Changing a minibinder against 5-formyltetrahydrofolate cyclo-ligase

The target is 5-formyltetrahydrofolate cyclo-ligase from Thermobrachium celere.

Target sequence: MKSELRSKLIEVRKKLSKEDVEARSRKVVENILNWDVFNRCSVVMLYSSYRNEVDLDYIADELIRINKTVVYPKSIKETYDIVPYKVDSKSQLIKGAYGILEPISTEKIDKNLIDIILVPGVAFDKMGYRLGYGAGYYDRFLKDYKGIKVGVCYDFQIVEDVYRDDHDVKMDYLVCERGILKL

Starting binder: QRPLTPWQQHALDFLREDYGSILTEEDLEKFAQFVQFLDDGKEAADFAAYVSEELLELFADFIGDFAH

The predicted pose of the binder on its target:
């Protein structure tokens, strides 16, 4: 069930045109930037868009312009840890072995200092649970995170049930093209 | 035959779970080689000598998603 849902939604995401990604991401970004909860946060963790995920680059640009702290994840293969790094410019993101942009040799940020994390996923359900990419990096990272967790996705990635495990972490909000859902 | 690391084996098992209905056992063996190839510091595009363009794209997309 999870594997079929995951592979199906990844294929739908991959088939989005460049124009679709741009138009949909613009709507999602507008919803985030007009959101009072987000705008009160000072230390914001983003993700680097991979293979037609919602593109958050404009958010990074805006946060840097207004001198907020922008944080990006680096995944550690052997431990399944995410290490959050401060990024002062997108030029500090370098493509790793698997084609994902990762921060290089920048300032590590204590997880407890991050006010809000924008979380990618293959799908999210209306109860706030996330279907991830399988390695479990975010599940591990978010387990003891006390700040705000926001699932970021396209409308078609919101499903009735992701078939969560008992220990999966619930998002506090979802955001898509249609707006923000408090969970 | 170089054994897979636990992480590489996990990626292979996950590919089999999600795509096993459309991939042959030979395809899965090629994926294991692909992940080792990348971890040895080689470029994904250079693996085109061993698999079709279609399969290479699937492998590259999958491993990036899995590692993301």
């Amino acid at each position: 069930m999870k594997s079929e849902l995951r592979s199906k939604l990844i294929e739908v995401r991959k088939k989005l045109s460049k124009e679709d990604v741009e138009a949909r991401s613009r709507k999602v970004v507008e919803n985030i930037l007009n959101w009072d909860v987000f705008n009160r946060c000072s230390v914001v963790m983003l993700y680097s868009s991979y293979r037609n995920e919602v593109d958050l680059d404009y958010i990074a640009d805006e946060l840097i312009r207004i001198n907020k702290t922008v944080v990006y994840p680096k995944s550690i293969k052997e431990t399944y840890d995410i290490v959050p790094y401060k990024v002062d410019s997108k030029s500090q993101l370098i493509k790793g072995a698997y084609g994902i942009l990762e921060p290089i040799s920048t300032e590590k940020i204590d997880k407890n200092l991050i006010d809000i994390i924008l979380v990618p996923g293959v799908a999210f359900d209306k109860m706030g649970y996330r279907l991830g990419y399988g390695a479990g990096y975010y599940d591990r990272f978010l387990k003891d995170y006390k700040g705000i967790k926001v699932g970021v996705c396209y409308d078609f990635q919101i499903v009735e049930d992701v078939y969560r495990d008992d220990h999966d972490v619930k998002m506090d909000y979802l955001v898509c093209e249609r707006g923000i859902l408090k969970l | 035959q170089r054994p897979l690391t636990p992480w590489q084996q996990h990626a292979l098992d996950f590919l089999r779970e999600d795509y096993g209905s459309i991939l042959t056992e030979e395809d899965l063996e090629k994926f294991a080689q692909f992940v080792q190839f990348l971890d040895d510091g080689k470029e994904a595009a250079d693996f085109a000598a061993y698999v079709s363009e279609e399969l290479l794209e699937l492998f590259a997309d999958f491993i990036g998603d899995f590692a993301h």

All structures and binding changes here are computed predictions, not measurements.

The first trial is Glu17→Tyr/Asp39→Tyr. The binder's Glu17 grazes the target's Ser3, while Asp39 forms a salt bridge with the target's Lys77 and a hydrogen bond to its Tyr98. Introduced into this binder, the pair is a predicted setback for binding. Tyr17 settles against Ser3, but uncharged Tyr39 loses both polar links, probably the larger cost.

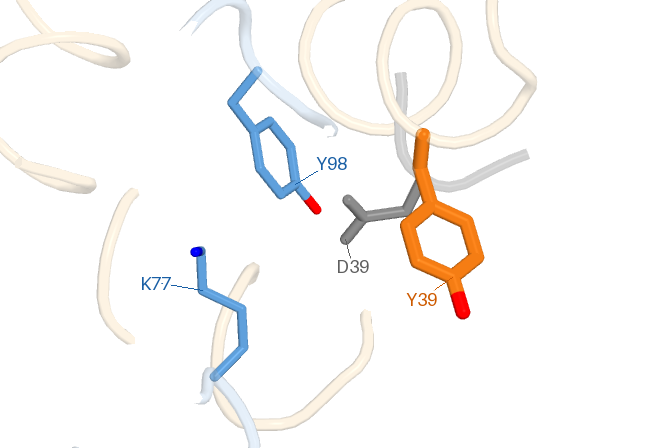
Asp39→Tyr beside the target's Lys77 and Tyr98, with the old side chain gray, the new one orange and target residues blue. Throughout, dashed lines are the polar contacts of just the one model drawn; only those that persist from model to model count as bonds in the text.

Next comes Phe14→Glu/Ala67→Tyr. Phe14 lies against the target's Arg6, Tyr133 and Gly134, and Ala67 against its Tyr98. The predicted effect is that binding gets neither stronger nor weaker. Glu14 makes little contact, while Tyr67 spreads across the target and hydrogen-bonds to its Ser75 and Glu102. Loss and gain may cancel, or neither may matter much.

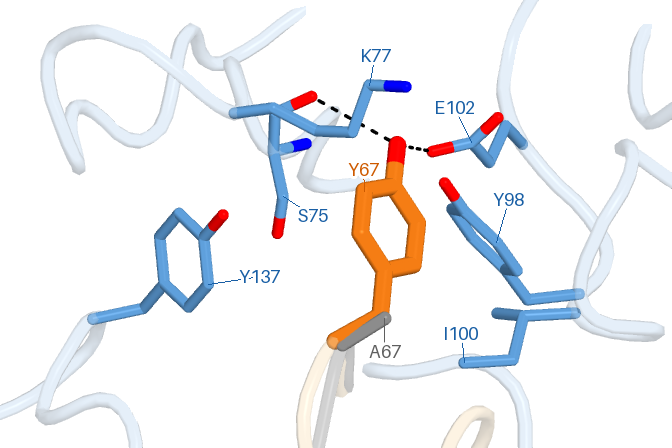
Ala67→Tyr among the target's Ser75, Lys77, Tyr98, Ile100 and Glu102.

In His10→Phe/Ala67→Ser, the outgoing histidine stacks against and hydrogen-bonds to the target's Tyr80, and the alanine touches its Tyr98. Carrying these replacements, the binder forms a weaker modelled interaction than the running best, still the starting design. Ser67 keeps the alanine's contact. Phe10 touches the target's Tyr80 and Ala135 but cannot hydrogen-bond, making it the likelier cause.

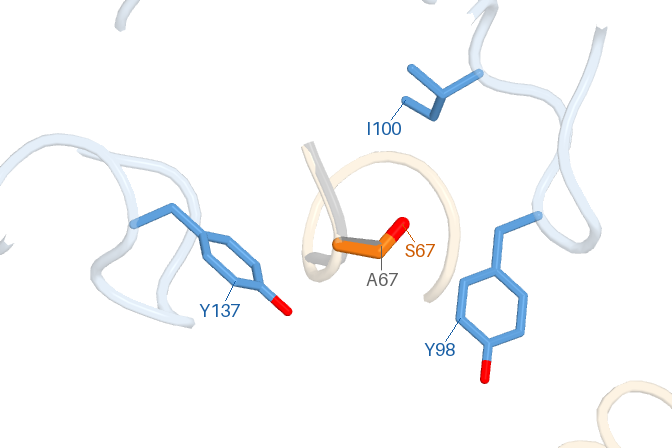
Ala67→Ser near the target's Tyr98, Ile100 and Tyr137.

Leu38→Glu/Phe66→Tyr changes a leucine resting on the target's Tyr98 and a ring lying over its Gly134 and Ala135. The pair is a large predicted setback, and the binder cannot be placed reliably. Both replacements add polarity at nonpolar contacts, and either could be responsible.

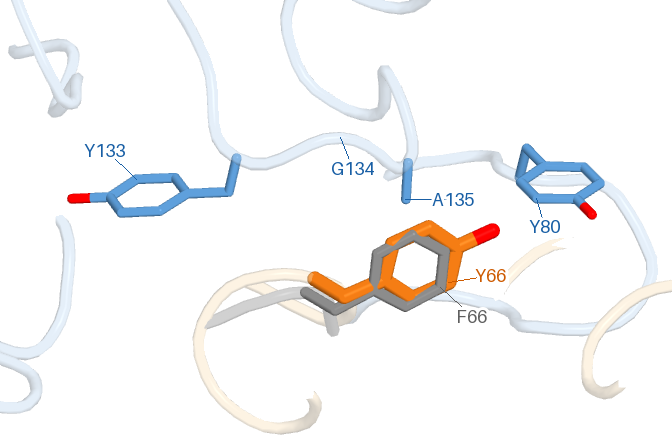
Phe66→Tyr near the target's Tyr80, Tyr133, Gly134 and Ala135.

Asp39→Pro/His68→Asn removes the acid that holds the target's Lys77 and Tyr98, along with a histidine that hydrogen-bonds to its Glu53 and touches its Tyr50, Ile100 and Tyr133. Binding is expected to get much weaker, and no dependable bound arrangement emerges. Proline gives up the charge and may distort the binder's second helix, though Asn68 could contribute too.

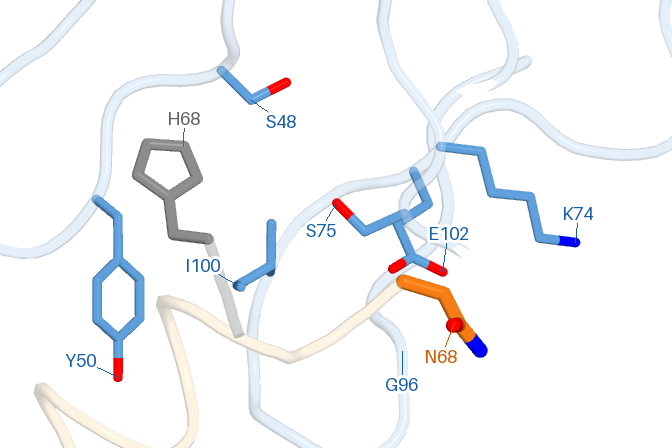
His68→Asn, laid onto the earlier design's pose, near the target's Ser48, Tyr50, Ser75 and Ile100.

Phe14→Gln/His68→Gln replaces the ring by the target's Arg6, Tyr133 and Gly134 and the histidine bonded to its Glu53. The predicted interaction is stronger, and this variant becomes the running best. Gln14 touches only Gly134, while Gln68 keeps the Glu53 bond and Tyr133 contact. The binder's Ala67 gains a backbone hydrogen bond to the target's Ser75, so a better-seated chain end may be the reason.

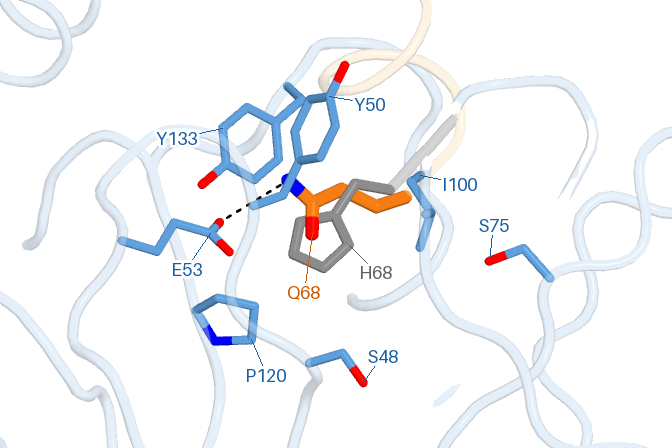
His68→Gln near the target's Tyr50, Glu53, Ser75, Ile100 and Tyr133.

Asp39→Glu/Asp65→Ala alters the acid paired with the target's Lys77 and another that pairs with its Arg13 while touching its Tyr50 and Tyr133. The change is predicted to be neutral, and is not kept. Glu39 preserves the salt bridge and the hydrogen bond to the target's Tyr98. Ala65 still touches the tyrosines, suggesting that the Arg13 salt bridge is dispensable.

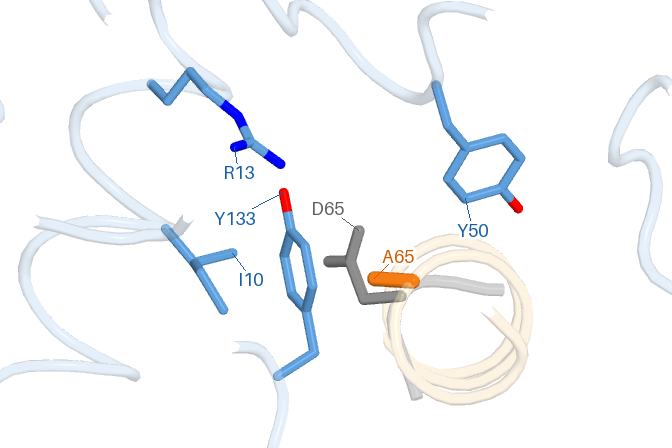
Asp65→Ala near the target's Ile10, Arg13, Tyr50 and Tyr133.

In Ile63→Leu/Gly64→Val, the isoleucine rests on the target's Tyr98, and the glycine skims its Tyr50, Tyr98 and Ile100. The computed effect is that binding gets weaker. Leu63 keeps its contact and Val64 presses on the glycine's neighbors, but the binder's Ala60 loses a backbone hydrogen bond to Tyr50. Valine's bulk may push the helix away.

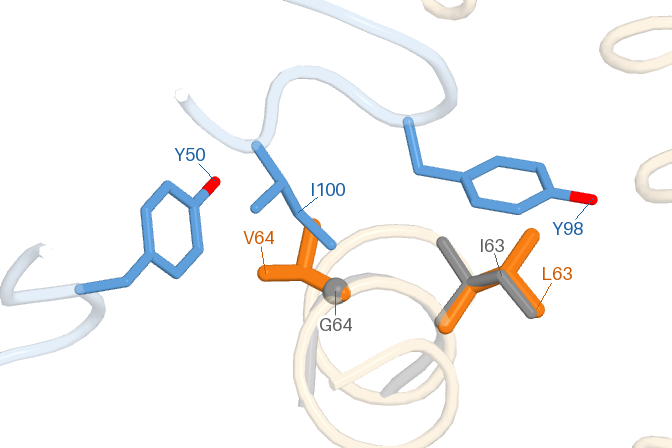
Gly64→Val and Ile63→Leu beside the target's Tyr50, Tyr98 and Ile100.

Asp65→His/Ala67→Ser exchanges the acid paired with the target's Arg13 and the alanine beside its Ser75 and Tyr98. Carrying both, the binder is predicted to interact more strongly, and it takes over as the running best. His65 hydrogen-bonds to Arg13 and fits among the target's Tyr50, Arg51, Glu53 and Tyr133. Ser67 repeats the alanine's contacts, so the ring's broader fit is the more plausible source of the gain.

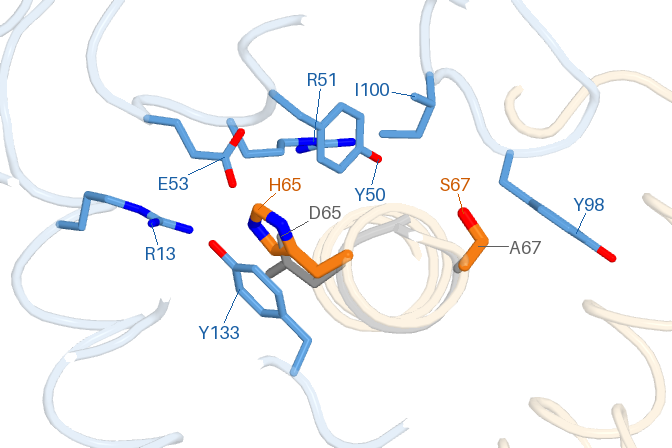
Asp65→His and Ala67→Ser with the target's Arg13, Tyr50, Arg51, Glu53, Tyr98 and Tyr133.

The next trial, Asp39→Ile/Ser67→Thr, changes the partner of the target's Lys77 and the serine by its Ser75 and Tyr98. This is a major setback for predicted binding. Thr67 retains the serine's contacts, but Ile39 forms no salt bridge and only brushes Tyr98. Losing the acid again looks costly.

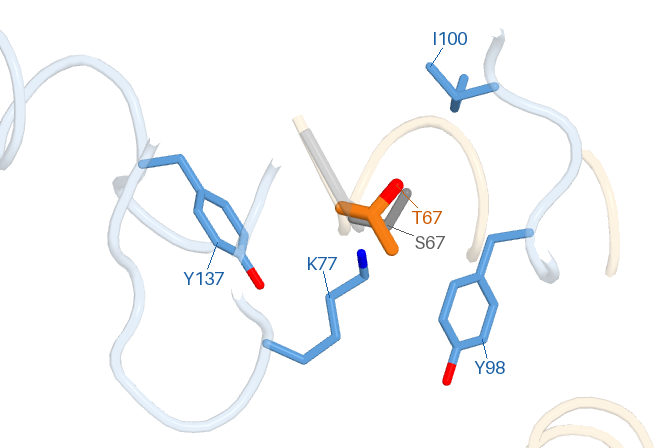
Ser67→Thr near the target's Lys77, Tyr98, Ile100 and Tyr137.

In Glu57→Asp/Ala60→Pro, the glutamate has a salt bridge to the target's Arg51, and the alanine's backbone hydrogen-bonds to its Tyr50. Modelled binding gets far weaker, with no trustworthy placement of the binder. Proline may disrupt the helix carrying much of the interface, although the shorter acid is not tested alone.

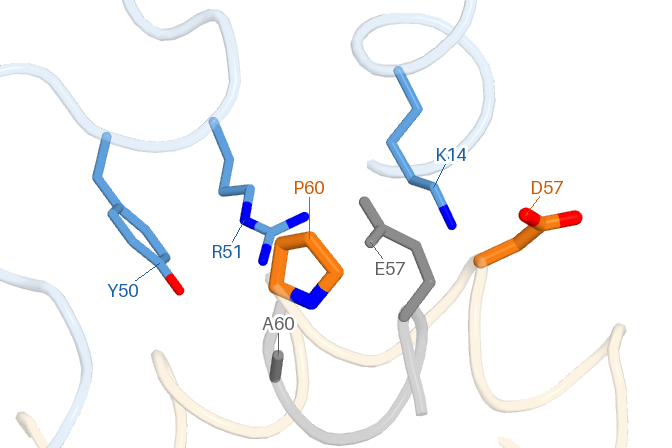
Ala60→Pro and Glu57→Asp, laid onto the earlier design's pose, near the target's Lys14, Tyr50 and Arg51.

Ala60→Met/His65→Gly replaces the alanine bonded to the target's Tyr50 and the histidine bonded to its Arg13. The predicted interaction roughly matches that of the running best, which stays. Met60 keeps the backbone bond, and Gly65 loses nearly all the ring's contacts. The binder's Asp61 regains a salt bridge with the target's Lys14, but the contacts do not fully explain this tolerance.

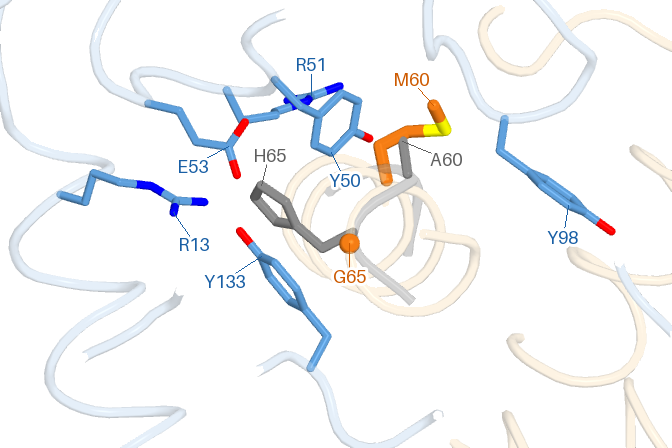
His65→Gly and Ala60→Met near the target's Arg13, Tyr50, Arg51, Glu53 and Tyr133.

Phe66→Trp/Ser67→Lys enlarges the residue over the target's Gly134 and Ala135 and the one beside its Ser75 and Tyr98. Together they are a predicted setback. Trp66 also reaches the target's Tyr133, and Lys67 forms a salt bridge with its Glu102, yet the binder's Gln14 comes off Gly134. The added contacts do not account for the decline, though crowding by tryptophan might.

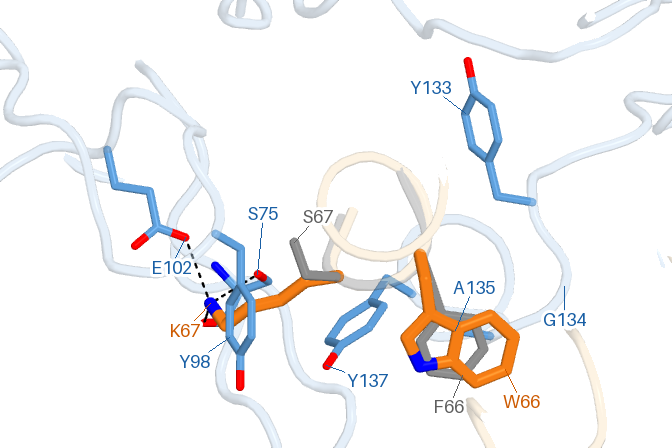
Ser67→Lys and Phe66→Trp with the target's Ser75, Tyr98, Glu102, Gly134 and Ala135.

In Asp18→Asn/Leu38→Phe, the aspartate touches the target's Ser3 and pairs with its Arg6, while the leucine rests on its Tyr98. Binding is expected to get much weaker. Neutral Asn18 trades the salt bridge for a backbone hydrogen bond to the target's Ser7, and Phe38 stays on Tyr98. The lost charge pair is a likely cause, but the larger ring may also fit poorly.

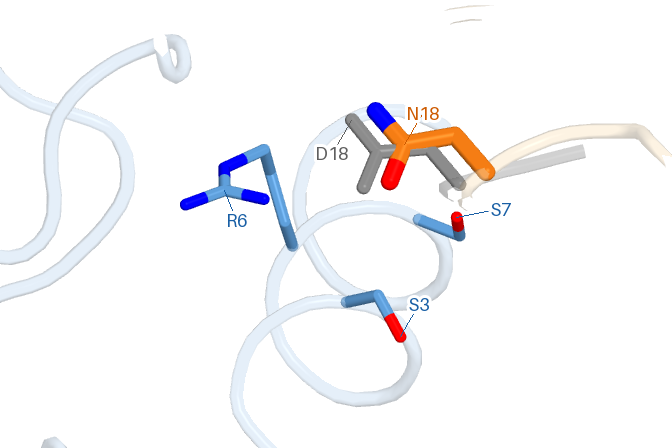
Asp18→Asn beside the target's Ser3, Arg6 and Ser7.

Glu57→Thr/His65→Met removes the salt bridge to the target's Arg51 and the ring bonded to its Arg13. The modelled interaction about equals that of the running best, and neither replacement is kept. Thr57 has no lasting contact, while Met65 lies against the target's Ile10, Tyr50, Arg51 and Tyr133. Nonpolar packing may substitute for the lost polar links.

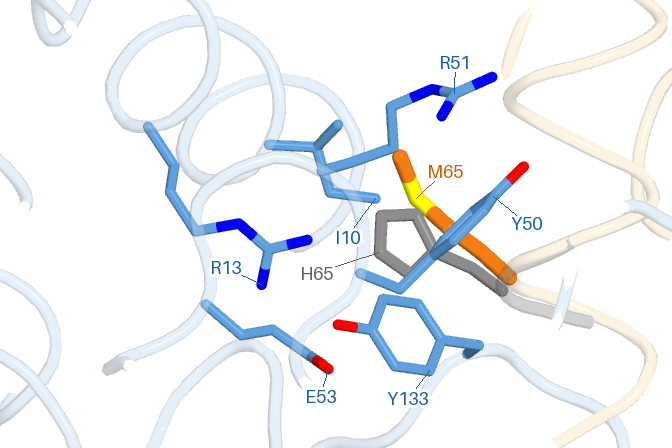
His65→Met among the target's Ile10, Arg13, Tyr50, Arg51 and Tyr133.

His65→Leu/Phe66→Ile changes neighboring rings, one by the target's Arg13 and the other over its Gly134 and Ala135. The pair is a severe predicted setback. Leu65 packs much as methionine did, but Ile66 makes only glancing contact, and the binder's Trp7 and His10 lose hydrogen bonds to the target's Tyr137 and Tyr80, respectively. With position 65 so tolerant, losing the flat phenylalanine is the likelier cause.

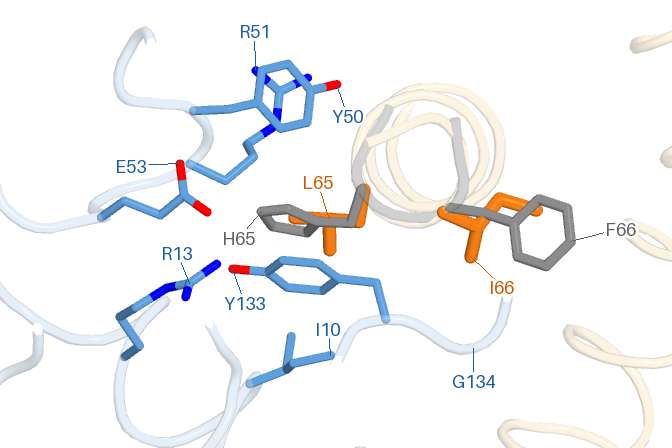
His65→Leu and Phe66→Ile near the target's Arg13, Tyr50, Tyr133 and Gly134.

In Val35→Ile/Leu38→Met, the valine just reaches the target's Tyr98 and the leucine sits against it. Predicted binding gets neither stronger nor weaker, so the running best stands. Ile35 makes no stable contact, and Met38 stays on Tyr98, apparently an adequate nonpolar substitute.

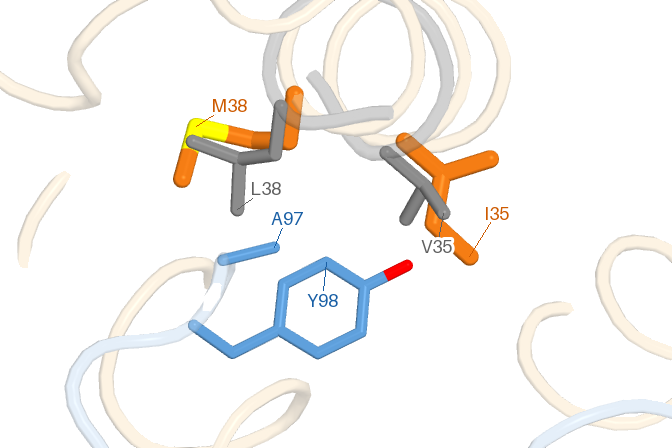
Leu38→Met and Val35→Ile near the target's Ala97 and Tyr98.

His65→Tyr/Gln68→Arg replaces the ring bonded to the target's Arg13 and a glutamine that now touches only its Ile100. Carrying these, the binder forms a stronger predicted interaction and becomes the running best. Tyr65 keeps the histidine's contacts and also packs along Arg13. Arg68 forms a salt bridge with the target's Glu53 and hydrogen-bonds to its Ser48 backbone, while the binder's Glu57 and Asp61 both pair with the target's Lys14. Closer packing and complementary charge could each contribute.

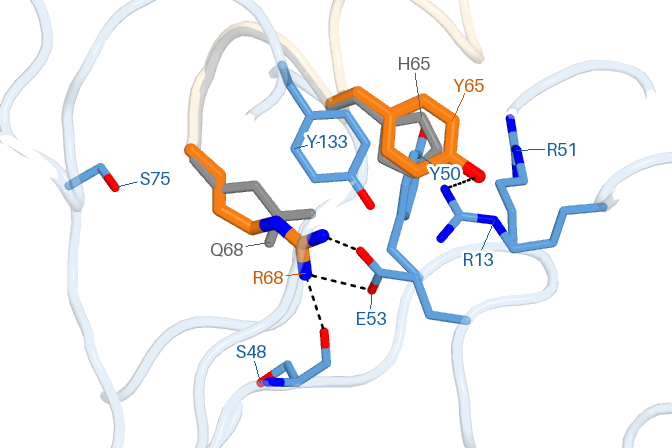
His65→Tyr and Gln68→Arg with the target's Arg13, Ser48, Tyr50, Arg51, Glu53 and Tyr133.

That design is the best overall. It carries Phe14→Gln/Asp65→Tyr/Ala67→Ser/His68→Arg relative to the start, and is predicted to bind far better, with a confidently modelled interface.

Final binder: QRPLTPWQQHALDQLREDYGSILTEEDLEKFAQFVQFLDDGKEAADFAAYVSEELLELFADFIGYFSR

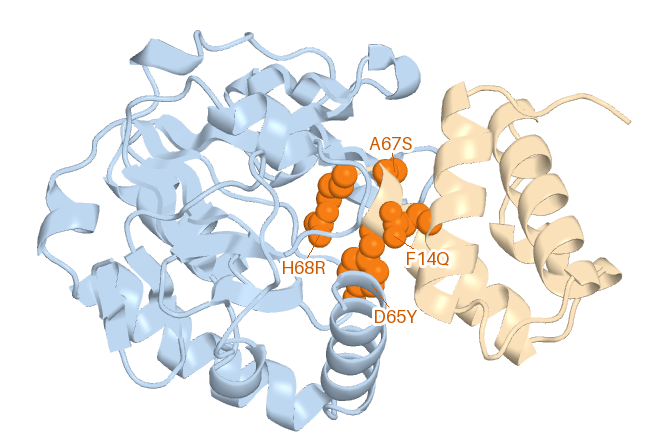
The final complex, with the target pale blue, the binder pale orange and the side chains that differ from the start as orange spheres.

For this target, the predictions favor binder acids at position 39, facing the target's Lys77 and Tyr98, and at 18, facing its Arg6. They favor Phe66 over the target's Gly134 and Ala135, His10 against its Tyr80, and leucine or methionine at 38 on its Tyr98. The binder's Trp7, among the target's aromatic residues, and Asp61, by its Lys14 and Arg51, also carry the interface but were never varied.

The predicted gains come with glutamine at binder position 14, a hydrogen-bonding ring at the otherwise tolerant 65, serine at 67, and glutamine or arginine at 68, near the target's Glu53. The predictions argue against removing the acids at 18 and 39, replacing Phe66, adding bulk at Gly64 or putting proline in the helices. Because replacements came in pairs, each preference for a single position remains an inference.